# Side-chain swaps in a minibinder against a colicin immunity protein

The binder covers a patch of beta strands and adjoining loops on a colicin immunity protein from Burkholderiales, where hydrophobic side chains lie among charged ones. It is a 76-residue minibinder with three helices and two strands. All structures and binding effects here are computed, and none comes from experiment.

Target sequence: MEIDIQRRYDSSDDFFSVGGSVVMKLSVDAAIAVCARATQWGLVITRIEGGIWHFPGFEARVDCIWDGIDPPVDVGAAEKNNQAAAEFIRSESDVHDVFVVTAPQLTG

Starting binder: RRLSEALRITLPGGLVMALPDPDDEELLRLVERAGDAFGRGDVAAIRRASDEIREYLAENPEVAAFMERARREAAQ

Modelled complex:
Amino acid sequence: MEIDIQRRYDSSDDFFSVGGSVVMKLSVDAAIAVCARATQWGLVITRIEGGIWHFPGFEARVDCIWDGIDPPVDVGAAEKNNQAAAEFIRSESDVHDVFVVTAPQLTG
Amino acid sequence: RRLSEALRITLPGGLVMALPDPDDEELLRLVERAGDAFGRGDVAAIRRASDEIREYLAENPEVAAFMERARREAAQ
């Protein structure tokens, strides 16, 4: 699947279909779903960078950065971490409407 | 001086950045590195670039305040 760098993606299925890519800009709902579903895909969220969508581009905001735990981690730790990542995005959603998610394999 | 016209540049990877002062060579370098990293999808480079910009703005609050004002003015 080819990632359109000028598109804000609305579905977490697109993120998982490419194996998770920081090039893919995600809407609020898609990013929340990525975080919430990441553990079942064997992923841990290590970094979220959000900002403001100005089609056709992403204004990255340094006040919208979240750091998670780094792999390798066990599934329980990954799930707690990924739930916290989803909560971060929910807390930012009034101001920031585009997110980039770094989600490596939880095994490292 | 109002710099809203010089505020937004489009960088690789679809990244848009506000540049309040085109003569701030250090900030320009940091922003260009971020755009290049986002364009390549280089996870480590993106993290470093974003962290460096955050540190630069924390150390230069007048620049951070200018960028926030310029963002608001340009949004109209």
């Amino acid at each position: 699947m080819e990632i359109d760098i000028q598109r804000r993606y609305d579905s977490s299925d697109d993120f998982f279909s490419v194996g998770g890519s920081v090039v893919m800009k995600l809407s609020v709902d898609a990013a929340i779903a990525v975080c919430a579903r990441a553990t079942q895909w064997g992923l841990v969220i290590t970094r979220i960078e959000g900002g403001i969508w100005h089609f056709p581009g992403f204004e990255a905001r340094v006040d919208c950065i979240w750091d998670g735990i780094d792999p390798p981690v066990d599934v329980g730790a990954a799930e707690k971490n990924n739930q916290a990542a989803a909560e971060f995005i929910r807390s930012e959603s009034d101001v920031h409407d585009v997110f980039v998610v770094t989600a490596p394999q939880l095994t490292g | 001086r109002r710099l809203s016209e010089a505020l937004r540049i489009t960088l690789p990877g679809g990244l848009v950045m506000a540049l309040p002062d085109p003569d701030d060579e250090e900030l320009l370098r940091l922003v260009e590195r971020a755009g290049d990293a986002f364009g390549r999808g280089d996870v480590a480079a993106i993290r470093r670039a974003s962290d460096e910009i955050r540190e630069y703005l924390a150390e230069n609050p007048e620049v951070a305040a200018f960028m926030e004002r310029a963002r608001r003015e340009a949004a109209q």

Each variant is made from the best binder so far, called the reference, and compared with it. Swaps always refer to binder residues.

## V16A

V16A, in the second strand, scores about level with the reference. Alanine touches target H54 where valine touched G57, and the backbone hydrogen bond to target F58 persists, which may explain the tolerance. The swap is not kept.

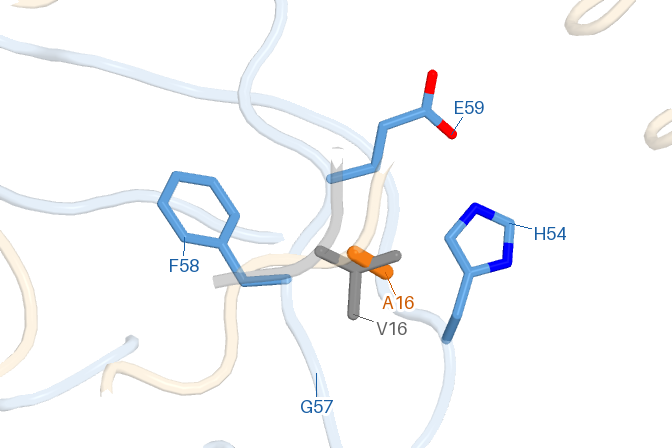
V16A beside target H54, G57 and F58, with the old side chain gray, the new one orange and target residues blue. The close-ups each come from a single predicted structure, whose polar contacts are dashed; the text goes by what most predictions agree on, which may be fewer bonds.

## R47H

R47H, in the second helix, gives a better predicted binder. The arginine forms salt bridges with target D67 and D70 but lies against the target's own R47. Histidine gives up those bridges, packs against target R47 and T102, and makes a backbone hydrogen bond with the first and a hydrogen bond with the second. Relief of charge repulsion probably contributes. This variant becomes the reference.

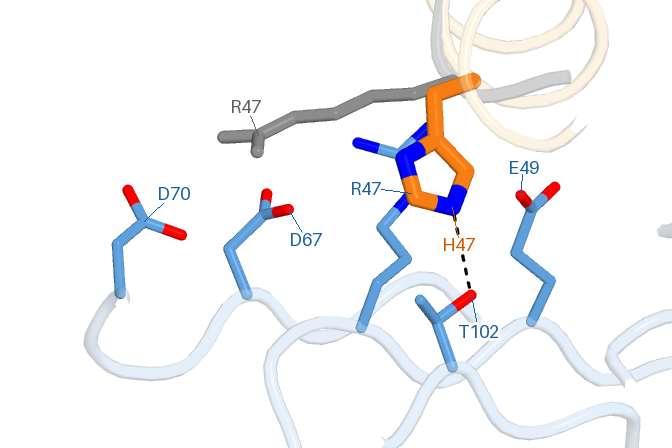
R47H with target R47, D67, D70 and T102.

## S50N/R71F

S50N/R71F scores far below the reference. Before the swaps, binder S50 in the second helix hydrogen-bonds to target E49, and binder R71 in the third rests against target R61 and V95. The variant cannot be placed reliably on the target, and neither swap can be blamed alone.

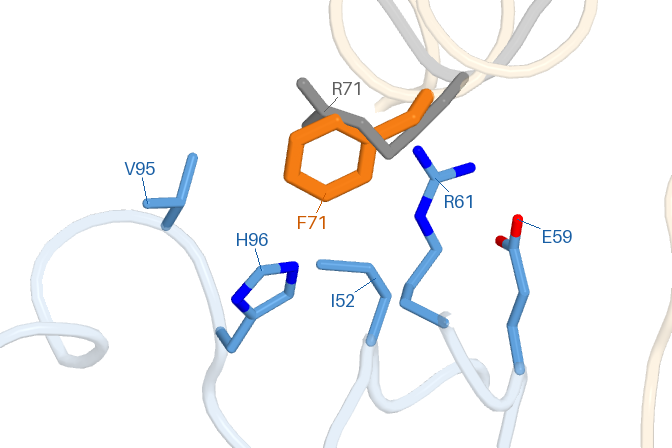
R71F with target I52, E59, R61 and V95.

## V16L

The predicted effect of V16L is neutral. Leucine reaches target H54 while preserving the contacts with target G57 and E59 and the backbone bond to F58. Side-chain size seems to matter little here, and valine stays.

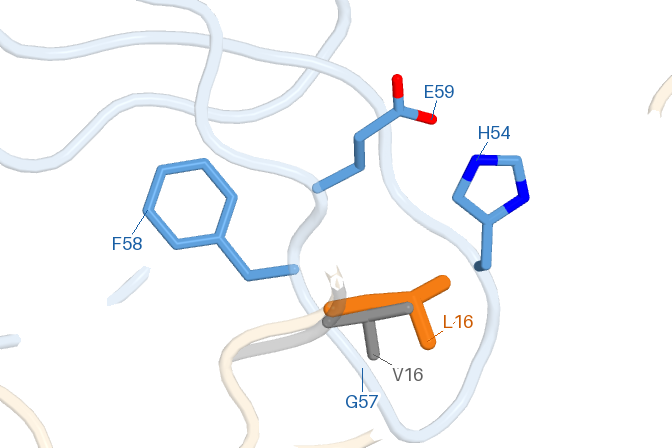
V16L with target H54, G57, F58 and E59.

## L15V/H47S

L15V/H47S is a poorer predicted binder. In the second strand, valine loses leucine's contact with target A60 and only grazes F58. Serine retains the backbone bond with target R47 but loses histidine's packing and its bond to target T102. Either shortened side chain could account for the decline.

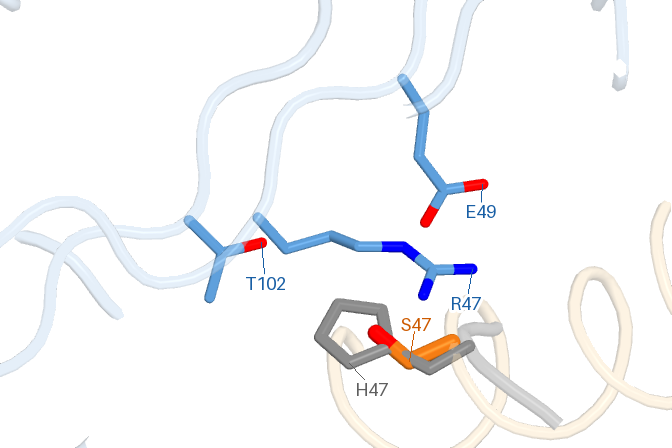
H47S with target R47, E49 and T102.

## H47F

H47F has a large negative predicted effect, leaving no dependable model of the complex. Phenylalanine offers a ring but cannot replace histidine's hydrogen bond to target T102. This suggests that the site needs polarity as well as packing.

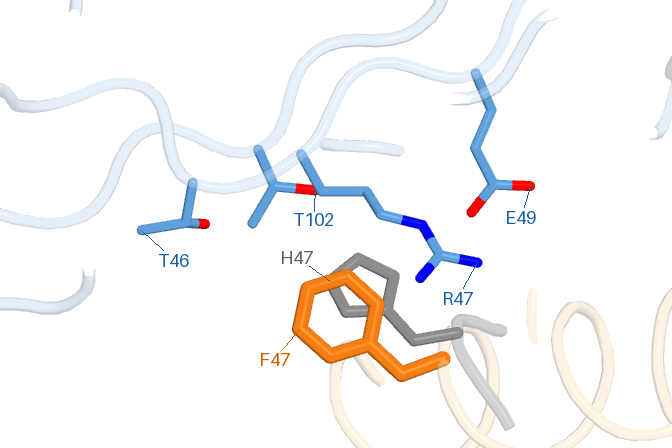
H47F with target T46, R47, E49 and T102.

## G41L/I53W

G41L/I53W scores below the reference. Binder G41 sits in a loop at the edge of target V23, while binder I53, in the second helix, meets target V62. Added bulk may crowd either site, but the variant's placement is too uncertain to tell.

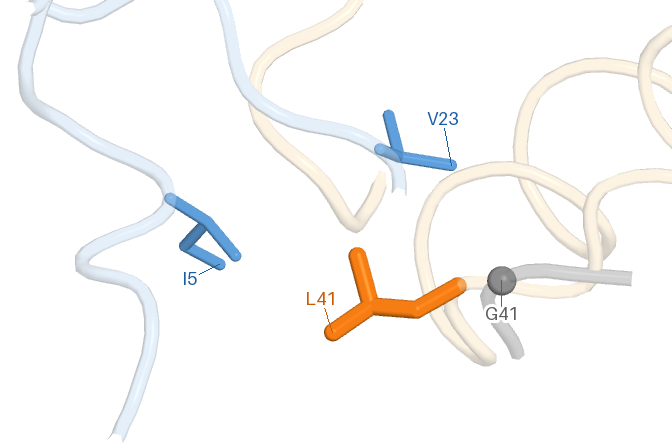
G41L with target I5 and V23.

## L15Y

L15Y leaves predicted binding essentially unchanged. Tyrosine lies against target A60 just as leucine does, and its ring and hydroxyl find no new partner. The reference still carries only R47H.

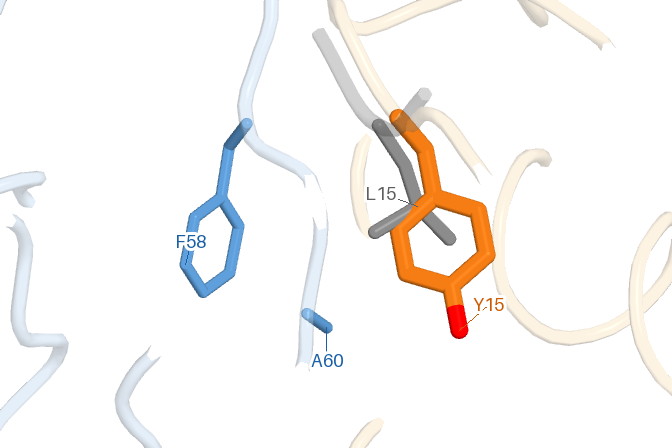
L15Y with target F58 and A60.

## G41N/I46F

G41N/I46F scores above the reference and replaces it. Asparagine packs against target V23, and phenylalanine, in the second helix, against target E49, where both earlier residues made only glancing contact. Elsewhere, binder V16 gains a backbone bond to target A60, binder M17 also meets A60, and binder F38 reaches target K25. The fit appears closer, though this comparison cannot separate the two swaps.

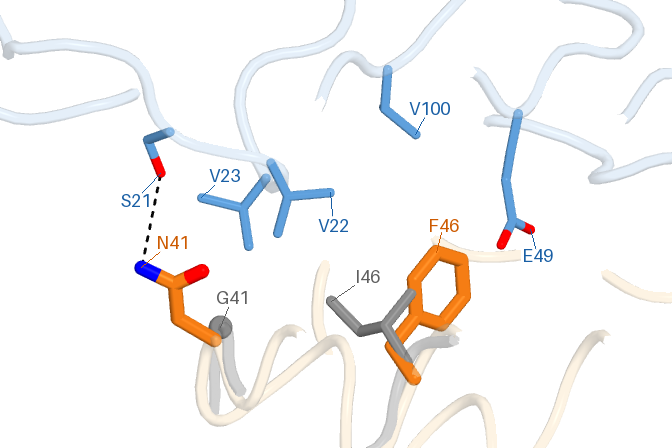
G41N and I46F with target S21, V22, V23 and E49.

## A18I/V31Y

The predicted effect of A18I/V31Y is positive, and both swaps carry forward. In the second strand, isoleucine rests on target E59, which alanine hardly reached. Binder R8 gains a hydrogen bond to target H54, and binder R71 a salt bridge to target E59. Position 31, in the first helix, has no stable target contact before or after, so contacts cannot explain any part it plays.

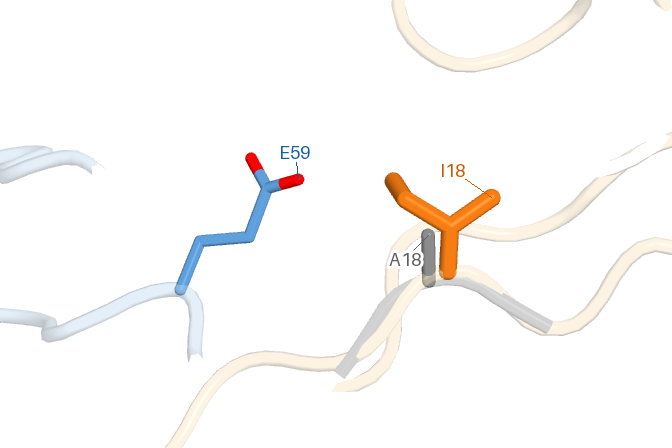
A18I with target E59.

## F38L

F38L, in the first helix, scores on a par with the reference and is not adopted. Leucine holds on to target V23 but loses K25 and F58. Several second-strand contacts also disappear, while binder R54 gains one with target V62. The contacts do not readily explain why so little changes.

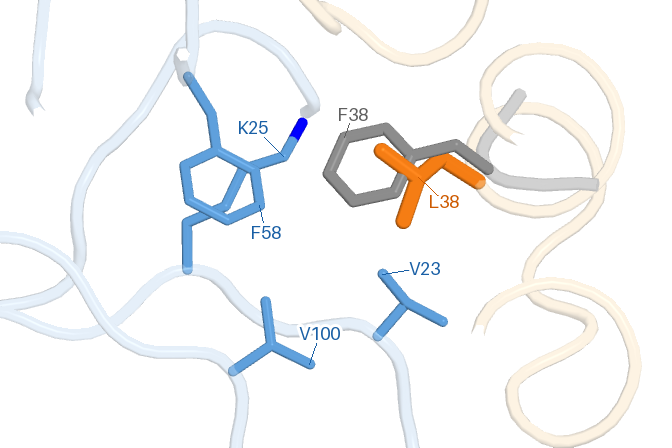
F38L with target V23, K25 and F58.

## M17E/H47R

M17E/H47R is a much poorer predicted binder, with no trustworthy bound arrangement. Glutamate puts a charge where methionine, in the second strand, lay against target A60. Arginine removes a histidine that now hydrogen-bonds to target E49 as well as T102, and may restore repulsion with target R47. Both swaps are plausible causes.

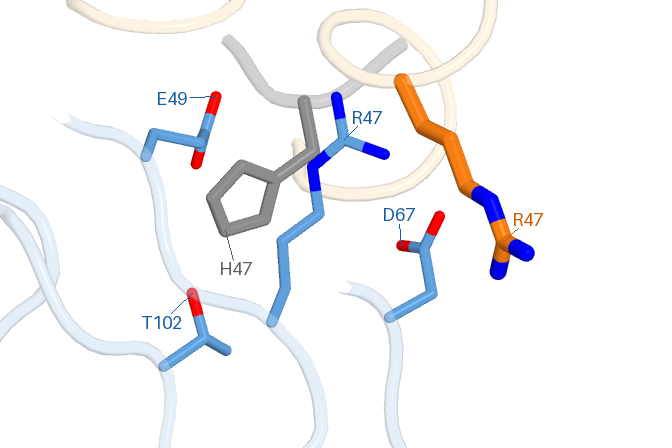
H47R with target R47, E49, D67 and T102.

## L15M/E68K

L15M/E68K has a negative predicted effect. Methionine only brushes target F58, where leucine packed. In the third helix, lysine loses glutamate's salt bridge to target R61 and finds no lasting partner. Binder R8, V16 and I18 also lose contacts with target E59 or F58, so the cost may be spread across the interface.

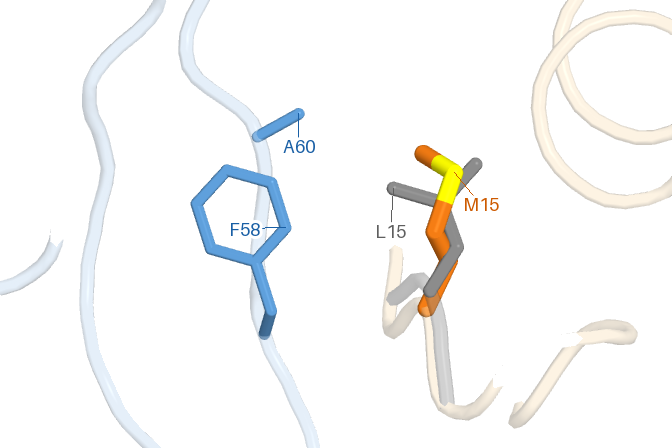
L15M with target F58 and A60.

## V16P/V43I

V16P/V43I scores below the reference. Proline has no amide hydrogen to donate, and the backbone bonds from position 16 to target F58 and A60 vanish, along with those from binder G13 and G14 to target K25 and F58. Isoleucine, in the second helix, retains contact with target V22 and V23 and adds T102. Disrupted strand pairing is the likelier cause, although proline is not tested alone.

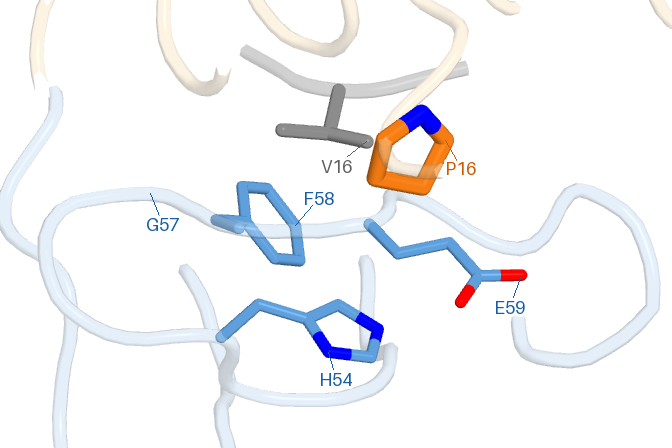
V16P with target H54, G57, F58 and E59.

## D42F

D42F scores far below the reference, and its position on the target is unresolved. The original loop aspartate scarcely meets target V23, so direct contacts do not explain the drop. Aspartate often stabilizes the start of a helix and may do so here for the binder's second helix.

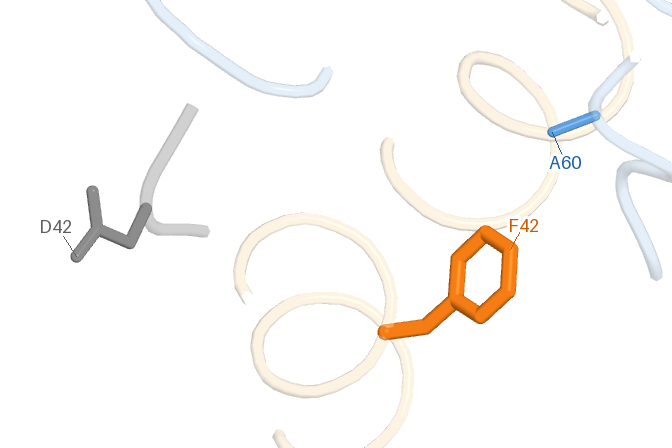
D42F, laid onto the earlier design's pose, with target A60.

## F46I

F46I, a return to the starting residue, gives a better predicted binder and is kept. Isoleucine packs against target V22 instead of E49, pairing two hydrophobic side chains. Binder N41 gains a hydrogen bond to target S21, and binder F38 and R54 reach target V100 and V62, respectively, although binder R8 and V16 lose some contacts. This hints that G41N drove the gain of G41N/I46F, but the surrounding sequence has since changed.

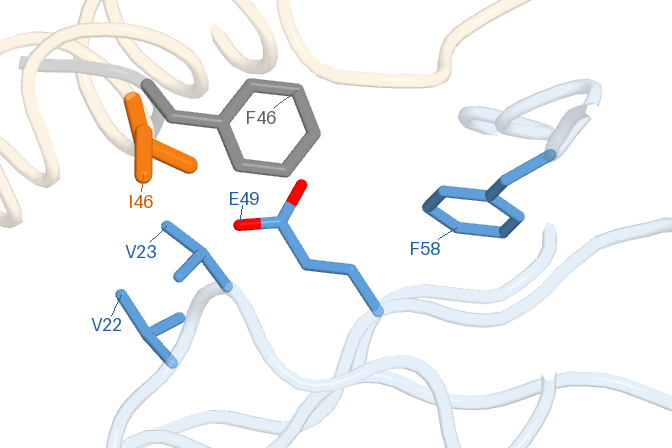
F46I with target V22, V23, E49 and F58.

## A18I/V31Y/G41N/R47H

The best design combines these four swaps and is a far better predicted binder than the start.

Final binder: RRLSEALRITLPGGLVMILPDPDDEELLRLYERAGDAFGRNDVAAIHRASDEIREYLAENPEVAAFMERARREAAQ

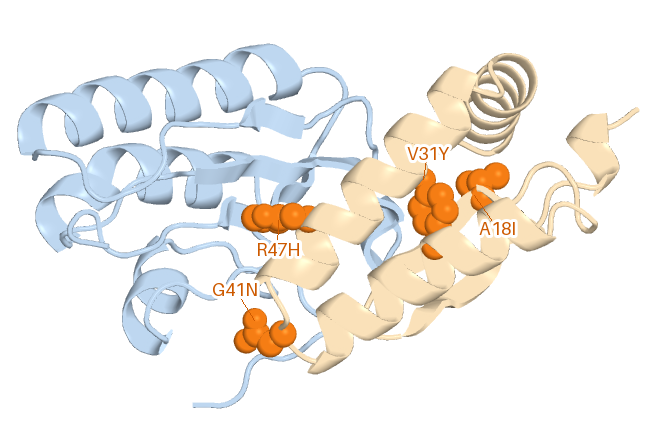
The final complex, with the target pale blue, the binder pale orange and side chains that differ from the start as orange spheres.

The predictions favor a binder whose backbone pairs with target F58 through G14 and V16. Side chains along this stretch have some freedom, since alanine or leucine at 16 and tyrosine at 15 are tolerated. Hydrophobic binder residues F38, V43, I46 and I53 cover the target's V22, V23, F58, V62 and V100, with isoleucine preferred over phenylalanine at 46.

Among the binder's polar positions, the clearest preference is for histidine at 47, which can hydrogen-bond while remaining mostly uncharged beside target R47. The favored design also pairs binder N41, S50, D51 and E68 with target S21, E49, R47 and R61, respectively, and carries I18 and Y31, which are supported only as a pair.

The predictions argue against phenylalanine at binder positions 42 and 47, and against arginine at 47. Paired swaps suggest, less firmly, avoiding proline at 16, a negative charge at 17, large hydrophobic replacements at 41 and 53, charge reversal at 68, and the combination S50N/R71F.